# Fitting a minibinder to the charged strands of CheW

The target is CheW, a chemotaxis protein from an uncultured Jannaschia species. Its site mixes exposed strand backbone and small hydrophobic side chains with a crowd of arginines. A binder must find room on this surface while compensating the polar groups it takes away from water.

Target sequence: MPPEAETLAAPAELYATVIVAGQDFCIDIKRVRENRRWSPTTTLPHAPHYLMGTMNLRGEVIPIIDLAALFGFARIEPTDRHVIVIIEHEEKIIGLAVEAVRRILSVTPDQIRDAPGAKRDTSTSCIRGLITTDGGVIRIISVGDVVSAMEEVL

The starting minibinder, 82 residues long: MKKTYEVIVENDGEEITVTVTNILGYILLFMNFDEDDDDLYLFAVYPNESNDLTEEEAISRAKDYVEDLFDVEVEVISYKEL

Folding the sequences together gives this model.
């Protein structure tokens, strides 16, 4: 279903729901350009385990991040059912490999809470907030933190 | 104001339905990942400073989206405002 977000006069914001390691996460749609079906990447030697390689998108070389691996789950074994979400932060473009994209959520700022604490023992903390829904709590991915993690290893 | 169009395109007898909507300062395009997957989507996001979406723009964007995504040429066979 396309999003049937009711247009509000209030400051609603849109979030794309992605599936990572069987769990729902979301990304602020302001950071998203599009998603595409998985296609094989060009691997990079000596890259961190979460950097799958690169792809060519309309002539632009874009790094592809295994988001499950970045979050500490098992690395994905990609198939043509997997999806790459193209995100942008401060003119940097990267792809996030995820299991799927589901519905777009319309969320007001009062539905968003800060994520409790930073990750305890990793160099990256890529969750910036939580949304409570009827189906549970969805973690909001910090696109800026993902981009920063990638830049620190390259 | 939200405006939504349904645009159907065709390549070699295969019909693809694209929803194009103007909402909250964005133009969003959606299609199902597969015909049998009601829950999974492919989509594209464009900022929309004009805050308007005409039939002509919706049709053009839907056509371009499918052609880029699948590297094919398609023909628009129908459209309607929802």
């Amino acid at each position: 279903m396309p999003p049937e977000a009711e247009t509000l006069a209030a400051p609603a914001e849109l979030y794309a729901t992605v599936i990572v390691a069987g769990q729902d996460f979301c990304i602020d749609i302001k950071r998203v350009r599009e998603n595409r079906r998985w296609s094989p990447t060009t691997t990079l030697p000596h890259a961190p385990h979460y950097l799958m390689g690169t792809m060519n998108l309309r002539g632009e070389v874009i790094p592809i991040i295994d988001l499950a691996a970045l979050f500490g789950f098992a690395r994905i074994e990609p198939t043509d059912r997997h999806v790459i979400v193209i995100i942008e932060h401060e003119e940097k473009i990267i792809g996030l490999a995820v299991e799927a994209v589901r519905r777009i959520l319309s969320v007001t700022p009062d539905q968003i809470r800060d994520a409790p604490g930073a990750k305890r023992d990793t160099s990256t903390s890529c969750i910036r907030g939580l949304i409570t829904t009827d189906g549970g709590v969805i973690r909001i991915i910090s696109v800026g933190d993902v981009v920063s993690a990638m830049e620190e290893v390259l | 104001m939200k405006k939504t169009y349904e645009v159907i395109v065709e390549n070699d007898g295969e019909e693809i339905t694209v929803t194009v909507t103007n909402i909250l300062g964005y133009i969003l395009l959606f299609m199902n990942f597969d015909e049998d997957d009601d829950d999974l989507y492919l989509f594209a996001v464009y900022p929309n400073e004009s805050n308007d979406l005409t039939e002509e723009e919706a049709i053009s964007r839907a056509k371009d989206y499918v052609e880029d995504l699948f590297d094919v040429e398609v023909e628009v066979i129908s459209y309607k405002e929802l």

All structures and binding outcomes here are computed, not measured. Each candidate makes one or more swaps in the template, the best binder so far, and is compared with it.

## The pairing strand and its acidic loop

At the start, the binder's strand from Tyr41 to Val45 makes backbone hydrogen bonds to the target's Arg33, Asn35 and Val101. An aspartate-rich loop leads into it.

The first candidate changes phenylalanine 30 to glutamate, phenylalanine 33 to leucine, phenylalanine 43 to methionine and leucine 69 to glutamine. On the target, the first ring touches Pro2, Pro3 and Ile104, the second Arg37, Arg81 and Val83, and the third a hydrophobic patch including Ala16, Val32, Val101 and Ile104; the leucine rests on Arg36. In this variant, the predicted interaction is strengthened, and it becomes the template. Binder Met43 keeps the backbone bonds to target Asn35 and touches Val32 and Glu34, while binder Leu28 gains target Ile104. Shedding bulky rings may let the strands settle, but no single swap can take the credit.

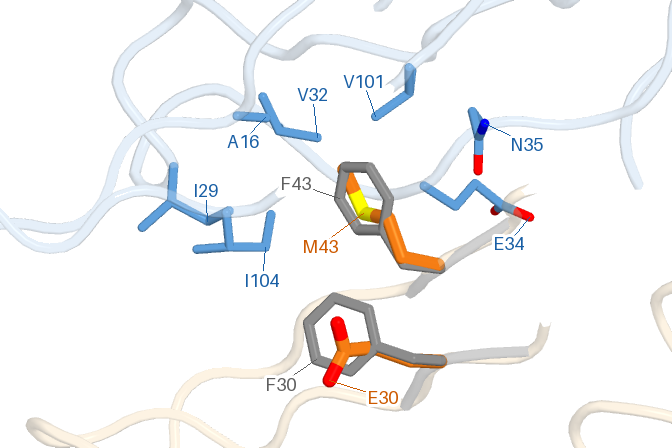
Phenylalanine 43 to methionine and phenylalanine 30 to glutamate near target Val32, Asn35 and Ile104, with old side chains gray, new ones orange and target residues blue. Only one of the repeated predictions is pictured each time, with dashes for its possible hydrogen bonds; some don't hold up in repeat predictions, and the text doesn't count them.

Aspartate 37 to asparagine removes a charge that pairs with target Arg81. Were the binder to take on this swap, the expected result would be improved binding, so it is carried forward. Binder Asn37 has no stable contact, but its neighbors Asp34 and Asp38 now engage target Arg81. The loop may have held more acids than it could use.

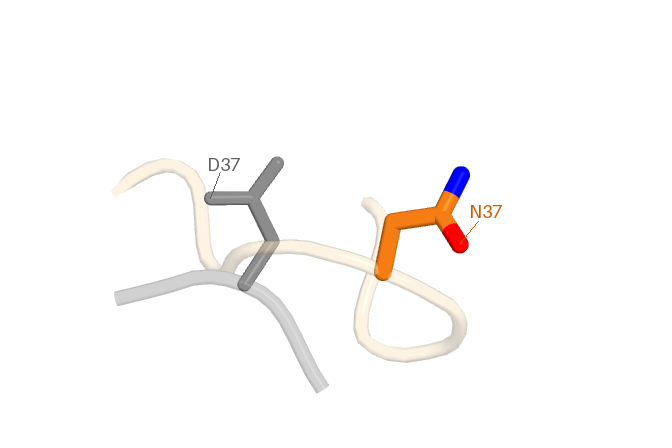
Aspartate 37 to asparagine, with the old binder laid onto the new pose and no target residue near enough to draw.

Next come isoleucine 23 to phenylalanine, aspartate 39 to tyrosine, tyrosine 41 to phenylalanine and aspartate 68 to serine. The old residues respectively touch target Leu14, graze Arg81, lie along Val101 to Arg103, and form salt bridges with Arg36 and Arg58. The modelled hold is neither tighter nor looser, and the template stays. Both new phenylalanines keep their predecessors' contacts, suggesting that the hydroxyl of binder Tyr41 is dispensable. The serine loses the salt bridges, though other swaps could mask a cost.

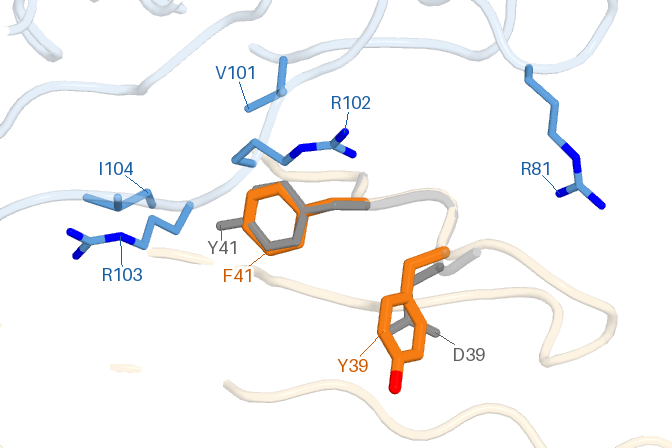
Tyrosine 41 to phenylalanine and aspartate 39 to tyrosine near target Arg81 and Val101 to Ile104.

Aspartate 34 to glutamate lengthens a partner of target Arg81, while leucine 40 to asparagine replaces a side chain resting on target Arg37. The model says the pair weakens the interface. Neither new residue holds a contact, so the loop probably loses its footing on both arginines.

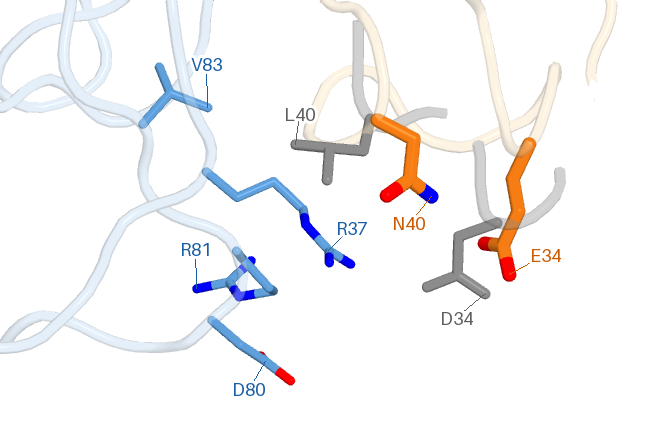
Leucine 40 to asparagine and aspartate 34 to glutamate near target Arg37, Asp80, Arg81 and Val83.

## The hydrophobic flank and the arginine rim

Two changes enlarge side chains: tyrosine 26 to tryptophan, against target Ile29, and alanine 44 to tyrosine, just within reach of target Arg33 and Glu34. The computed outcome is no real change. The tryptophan adds target Leu14 and Lys30, and the tyrosine lies on Glu34. There is apparently room here, but little reward for filling it.

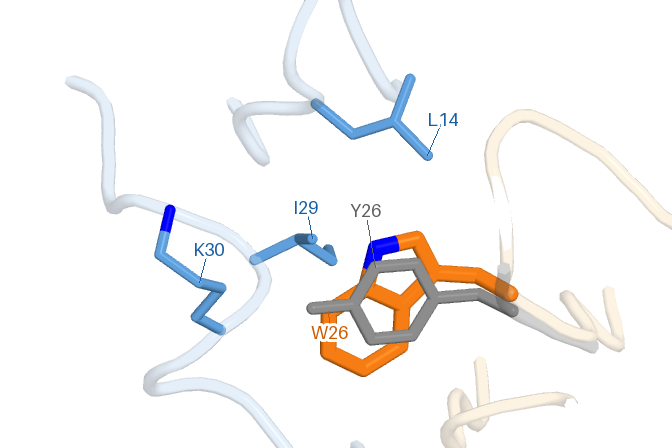
Tyrosine 26 to tryptophan beside target Leu14, Ile29 and Lys30.

Leucine 24 to isoleucine reshapes a contact with target Ala12 and Leu14, and aspartate 68 to glutamate extends the acid between target Arg36 and Arg58. In this candidate, the predicted interaction is weakened. The glutamate keeps both salt bridges but loses a backbone hydrogen bond to target Arg36, and the isoleucine loses its contacts. Branching nearer the backbone may shorten its reach, though either swap could be responsible.

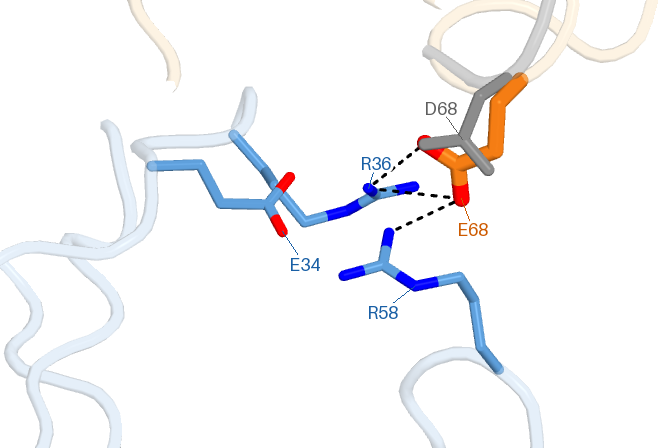
Aspartate 68 to glutamate among target Glu34, Arg36 and Arg58.

Leucine 40 to asparagine now appears alone, again replacing the packing on target Arg37. Were the binder to adopt it, the model would expect a loss of binding. The asparagine hydrogen-bonds to that arginine, but binder Asp34 and Asp38 lose contacts with target Arg81. In this setting, an exposed hydrogen bond seems a poor trade for packing.

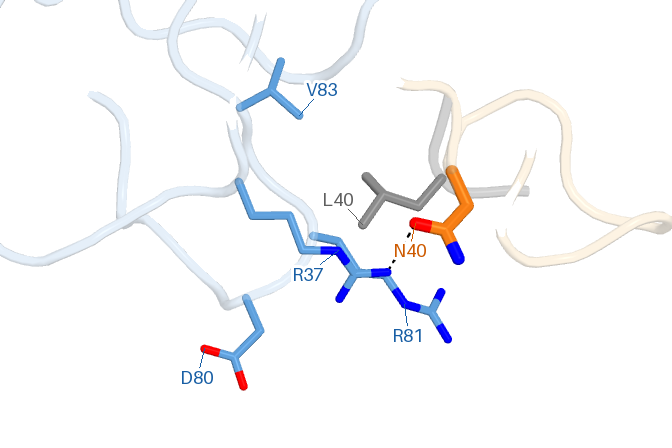
Leucine 40 to asparagine near target Arg37, Asp80, Arg81 and Val83.

Tyrosine 5 to phenylalanine removes a hydroxyl from a residue with no stable target contact. The predicted hold is about the same. The new ring also stays clear. The loop loses the same Arg81 contacts as in the previous candidate, so those contacts alone are a poor guide to the outcome.

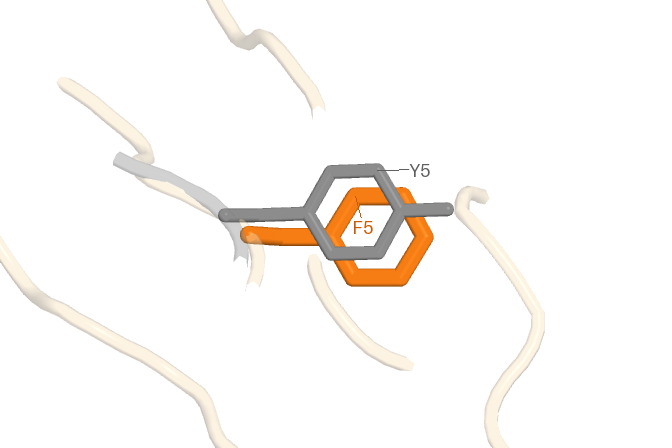
Tyrosine 5 to phenylalanine, with no target residue close enough to draw.

Aspartate 34 to tryptophan removes a salt bridge to target Arg81, and glutamine 69 to serine shortens a side chain lying on target Arg36. The model says the interface remains about as strong. The tryptophan finds no partner and the serine only brushes the arginine, so neither original contact appears essential.

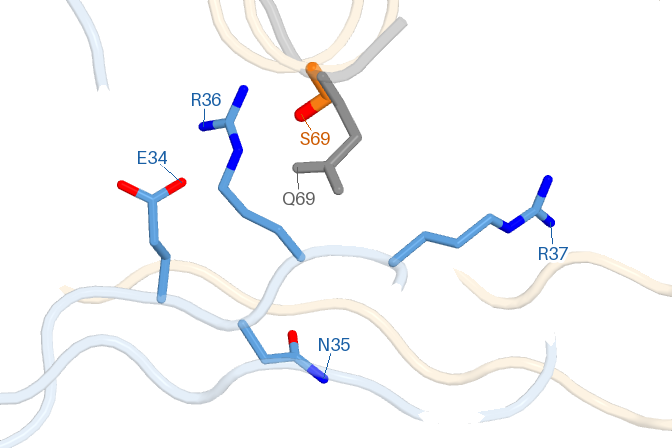
Glutamine 69 to serine near target Glu34, Asn35, Arg36 and Arg37.

## Around the target's Ile104 and the loop beside Arg81

One change is made: leucine 28 to methionine, at a contact with target Ile104. The computed outcome is a decline. Methionine keeps that contact, but binder Tyr41 loses target Arg103. The more flexible chain may support the neighboring packing less well.

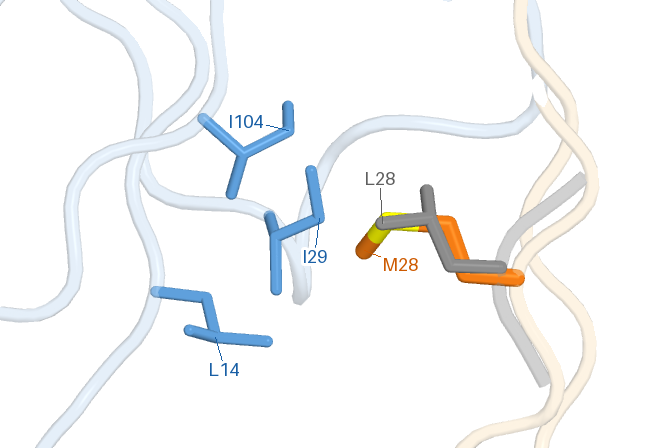
Leucine 28 to methionine near target Leu14, Ile29 and Ile104.

Glutamate 30 to arginine reverses the charge of a residue that only grazes target Ile104. In this variant, the predicted interaction is greatly weakened. The arginine makes no lasting contact, and binder Leu40 leaves target Arg37. Repulsion from this arginine-rich surface is a plausible cause, since electrostatics acts beyond touching distance.

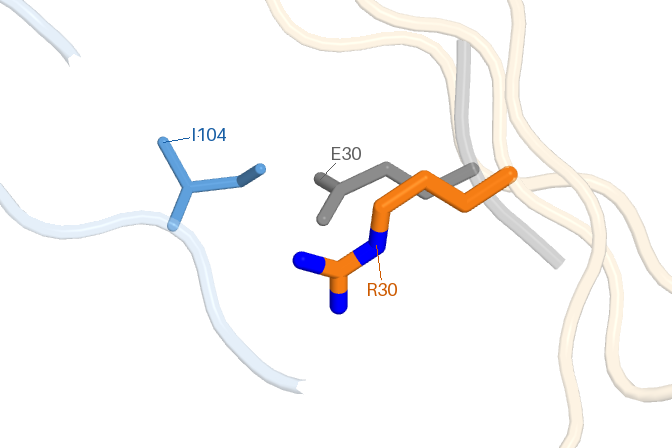
Glutamate 30 to arginine near target Ile104.

Tyrosine 41 to isoleucine removes the ring lying along target Val101, Arg102 and Arg103, while serine 50 to threonine alters a residue without stable target contacts. Were the binder to take on both, the expected result would be a large loss of binding. The isoleucine keeps the backbone bond to target Asn35 but packs only on Arg102. Lost coverage is a likely cause in this template, though the threonine is not tested separately.

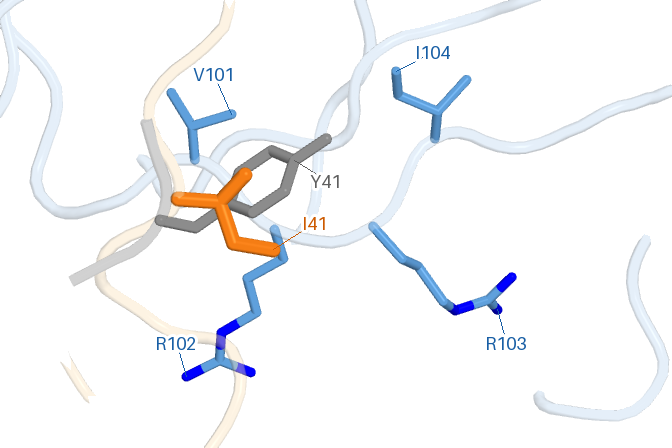
Tyrosine 41 to isoleucine beside target Val101, Arg102, Arg103 and Ile104.

The next swaps are leucine 40 to glutamine, replacing the contact with target Arg37, and alanine 44 to tyrosine, at the fringe of target Arg33 and Glu34. The modelled hold is much looser. The glutamine only skims target Arg81, and the tyrosine again lies on Glu34. Since that tyrosine was tolerated earlier, suspicion falls on a polar residue at 40 with no firm partner.

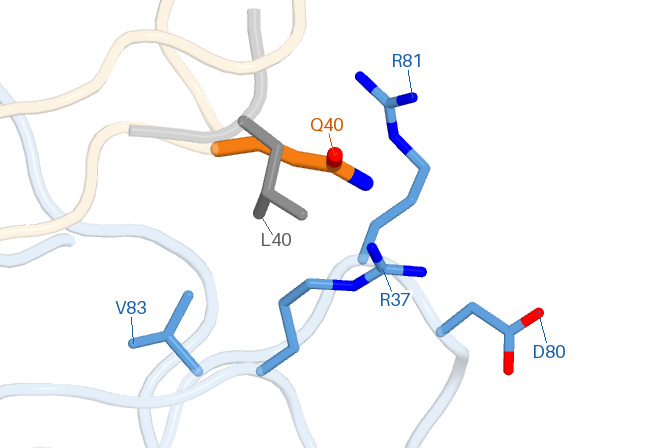
Leucine 40 to glutamine near target Arg37, Asp80, Arg81 and Val83.

Valine 9 to leucine changes a residue with no stable target contact, and glutamate 30 to phenylalanine restores the original ring near target Ile104. The model says this weakens the interface severely. It cannot place the binder reliably, so contacts offer no explanation. A disturbed fold and the lost negative charge are both possibilities.

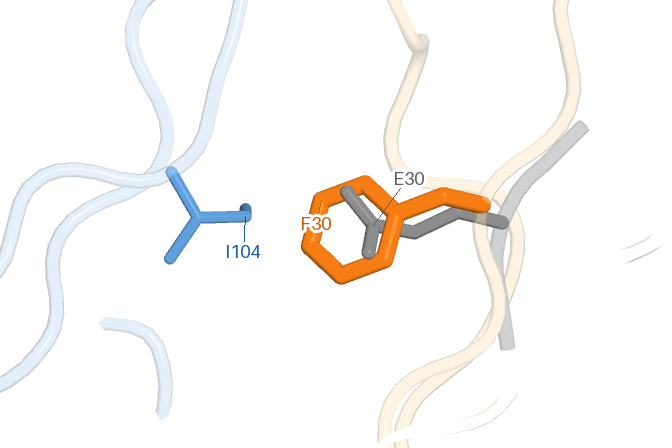
Glutamate 30 to phenylalanine near target Ile104, with the variant laid onto the earlier design's pose.

## The strand core and its neighbors

Two changes are made: aspartate 38 to tryptophan, whose backbone bonds to target Arg81, and leucine 42 to arginine, which lies on target Asn35 and Arg36. The predicted outcome is a decline. The tryptophan packs on Arg81, while the new arginine retains only Asn35. Removing an acid and adding a base probably suits this positive surface poorly.

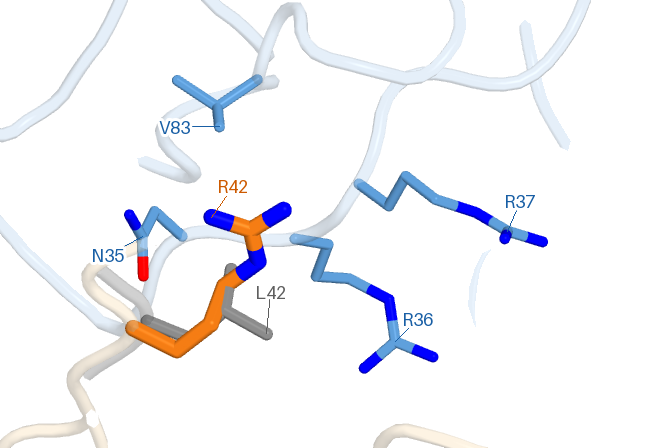
Leucine 42 to arginine near target Asn35, Arg36, Arg37 and Val83.

Leucine 24 to methionine alters the contact with target Ala12 and Leu14, and aspartate 34 to phenylalanine removes a partner of target Arg81. In this candidate, the computed interaction is preserved. Methionine reaches both hydrophobic residues, as isoleucine did not. The phenylalanine makes no contact, but binder Glu35 takes over the salt bridge, suggesting that the loop's acids can cover for one another.

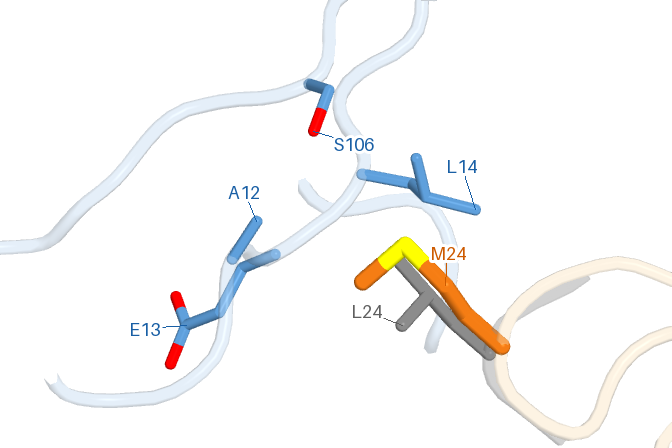
Leucine 24 to methionine near target Ala12, Glu13, Leu14 and Ser106.

Methionine 43 to leucine introduces a branch where the side chain meets target Val32 and Glu34. Were the binder to adopt it, the predicted result would be a large loss of binding. The backbone bonds to target Asn35 survive, but leucine trades both packing partners for Ile104, and binder Tyr26 loses target Ile29. This spot seems to suit a long, unbranched chain.

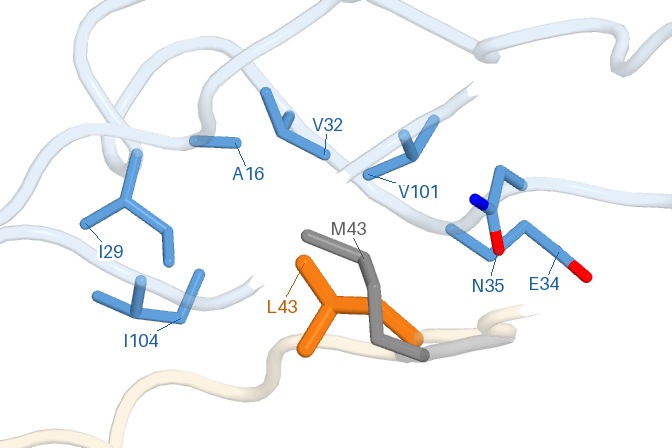
Methionine 43 to leucine among target Ala16, Val32, Glu34, Asn35, Val101 and Ile104.

## The loop-to-strand junction and the helix

Two earlier swaps now come together: leucine 40 to asparagine, at target Arg37, and tyrosine 41 to isoleucine, along target Val101 to Arg103. The modelled hold is tighter, and this becomes the template. Binder Asn40 now hydrogen-bonds to the backbone of target Arg81 and Val101 and packs on Ala100, while binder Ile41 pairs its backbone with target Val101. The smaller, strand-favoring isoleucine may let the junction sit closer, giving asparagine partners it previously lacked. Swaps that fare badly apart can depend on each other.

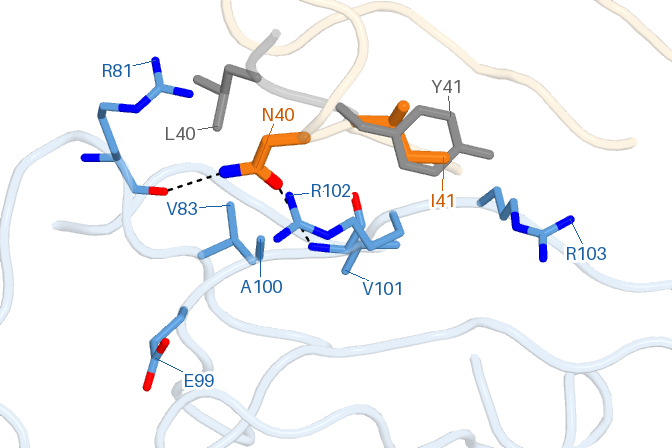
Tyrosine 41 to isoleucine and leucine 40 to asparagine near target Arg81, Ala100, Val101 and Arg102.

Tyrosine 65 to phenylalanine and phenylalanine 70 to glutamate alter helix residues that have no stable target contact. The model says the pair strengthens the interface, and both are kept. Binder Glu70 forms a salt bridge with target Arg37, which binder Asp34 gives up, and binder Leu42 packs against that arginine. Binder Phe65 stays clear of the target, making the new charge pair the likelier cause, though it is not isolated.

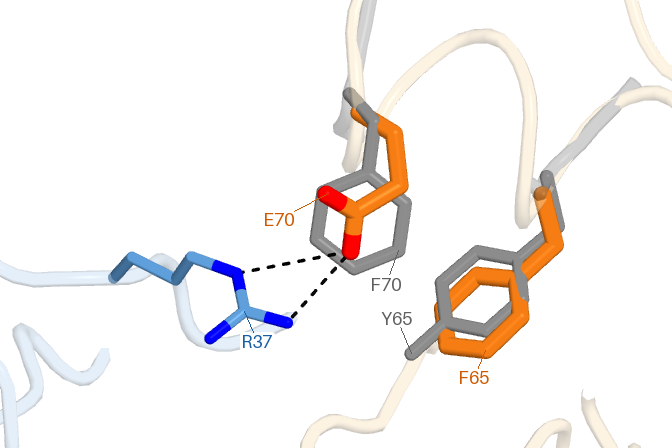
Phenylalanine 70 to glutamate and tyrosine 65 to phenylalanine, with target Arg37.

## What this surface asks of a binder

That candidate is the best overall, with a confidently modelled interface and far better predicted binding than the start.

Its sequence: MKKTYEVIVENDGEEITVTVTNILGYILLEMNLDEDNDDNILMAVYPNESNDLTEEEAISRAKDFVEDQEDVEVEVISYKEL

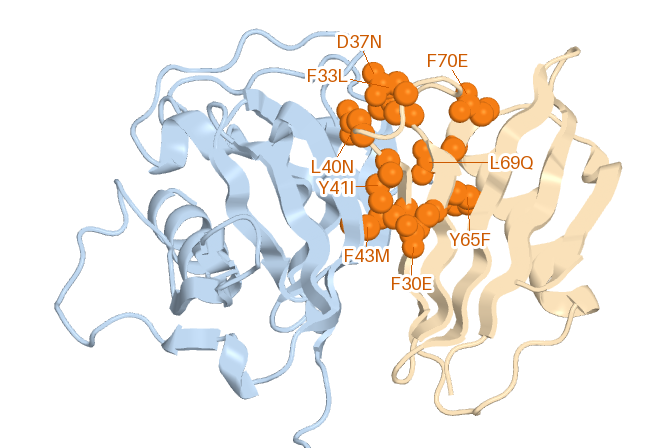
The final complex, with the target pale blue, the binder pale orange and side chains that differ from the start as orange spheres.

The predictions favor a binder strand, positions 41 to 45, whose backbone pairs with target Arg33, Asn35 and Val101. They favor methionine at 43, which in the final complex reaches target Ala16, Val32, Val101 and Ile104, with leucines at 24, 28 and 42 packing nearby. At the strand's entrance, they favor Asn40 together with Ile41, bonded to target backbone.

Around this core, they favor well-placed acids: binder Asp68 and Glu70 facing target Arg36, Arg58 and Arg37, some acid in the loop near target Arg81, and glutamate at 30. More charge is not always better, as the neutral Asn37 shows. The predictions argue against new arginines on this face, leucine at 43, and a polar residue at 40 while Tyr41 remains. Larger aromatic side chains at the edges bring no predicted gain.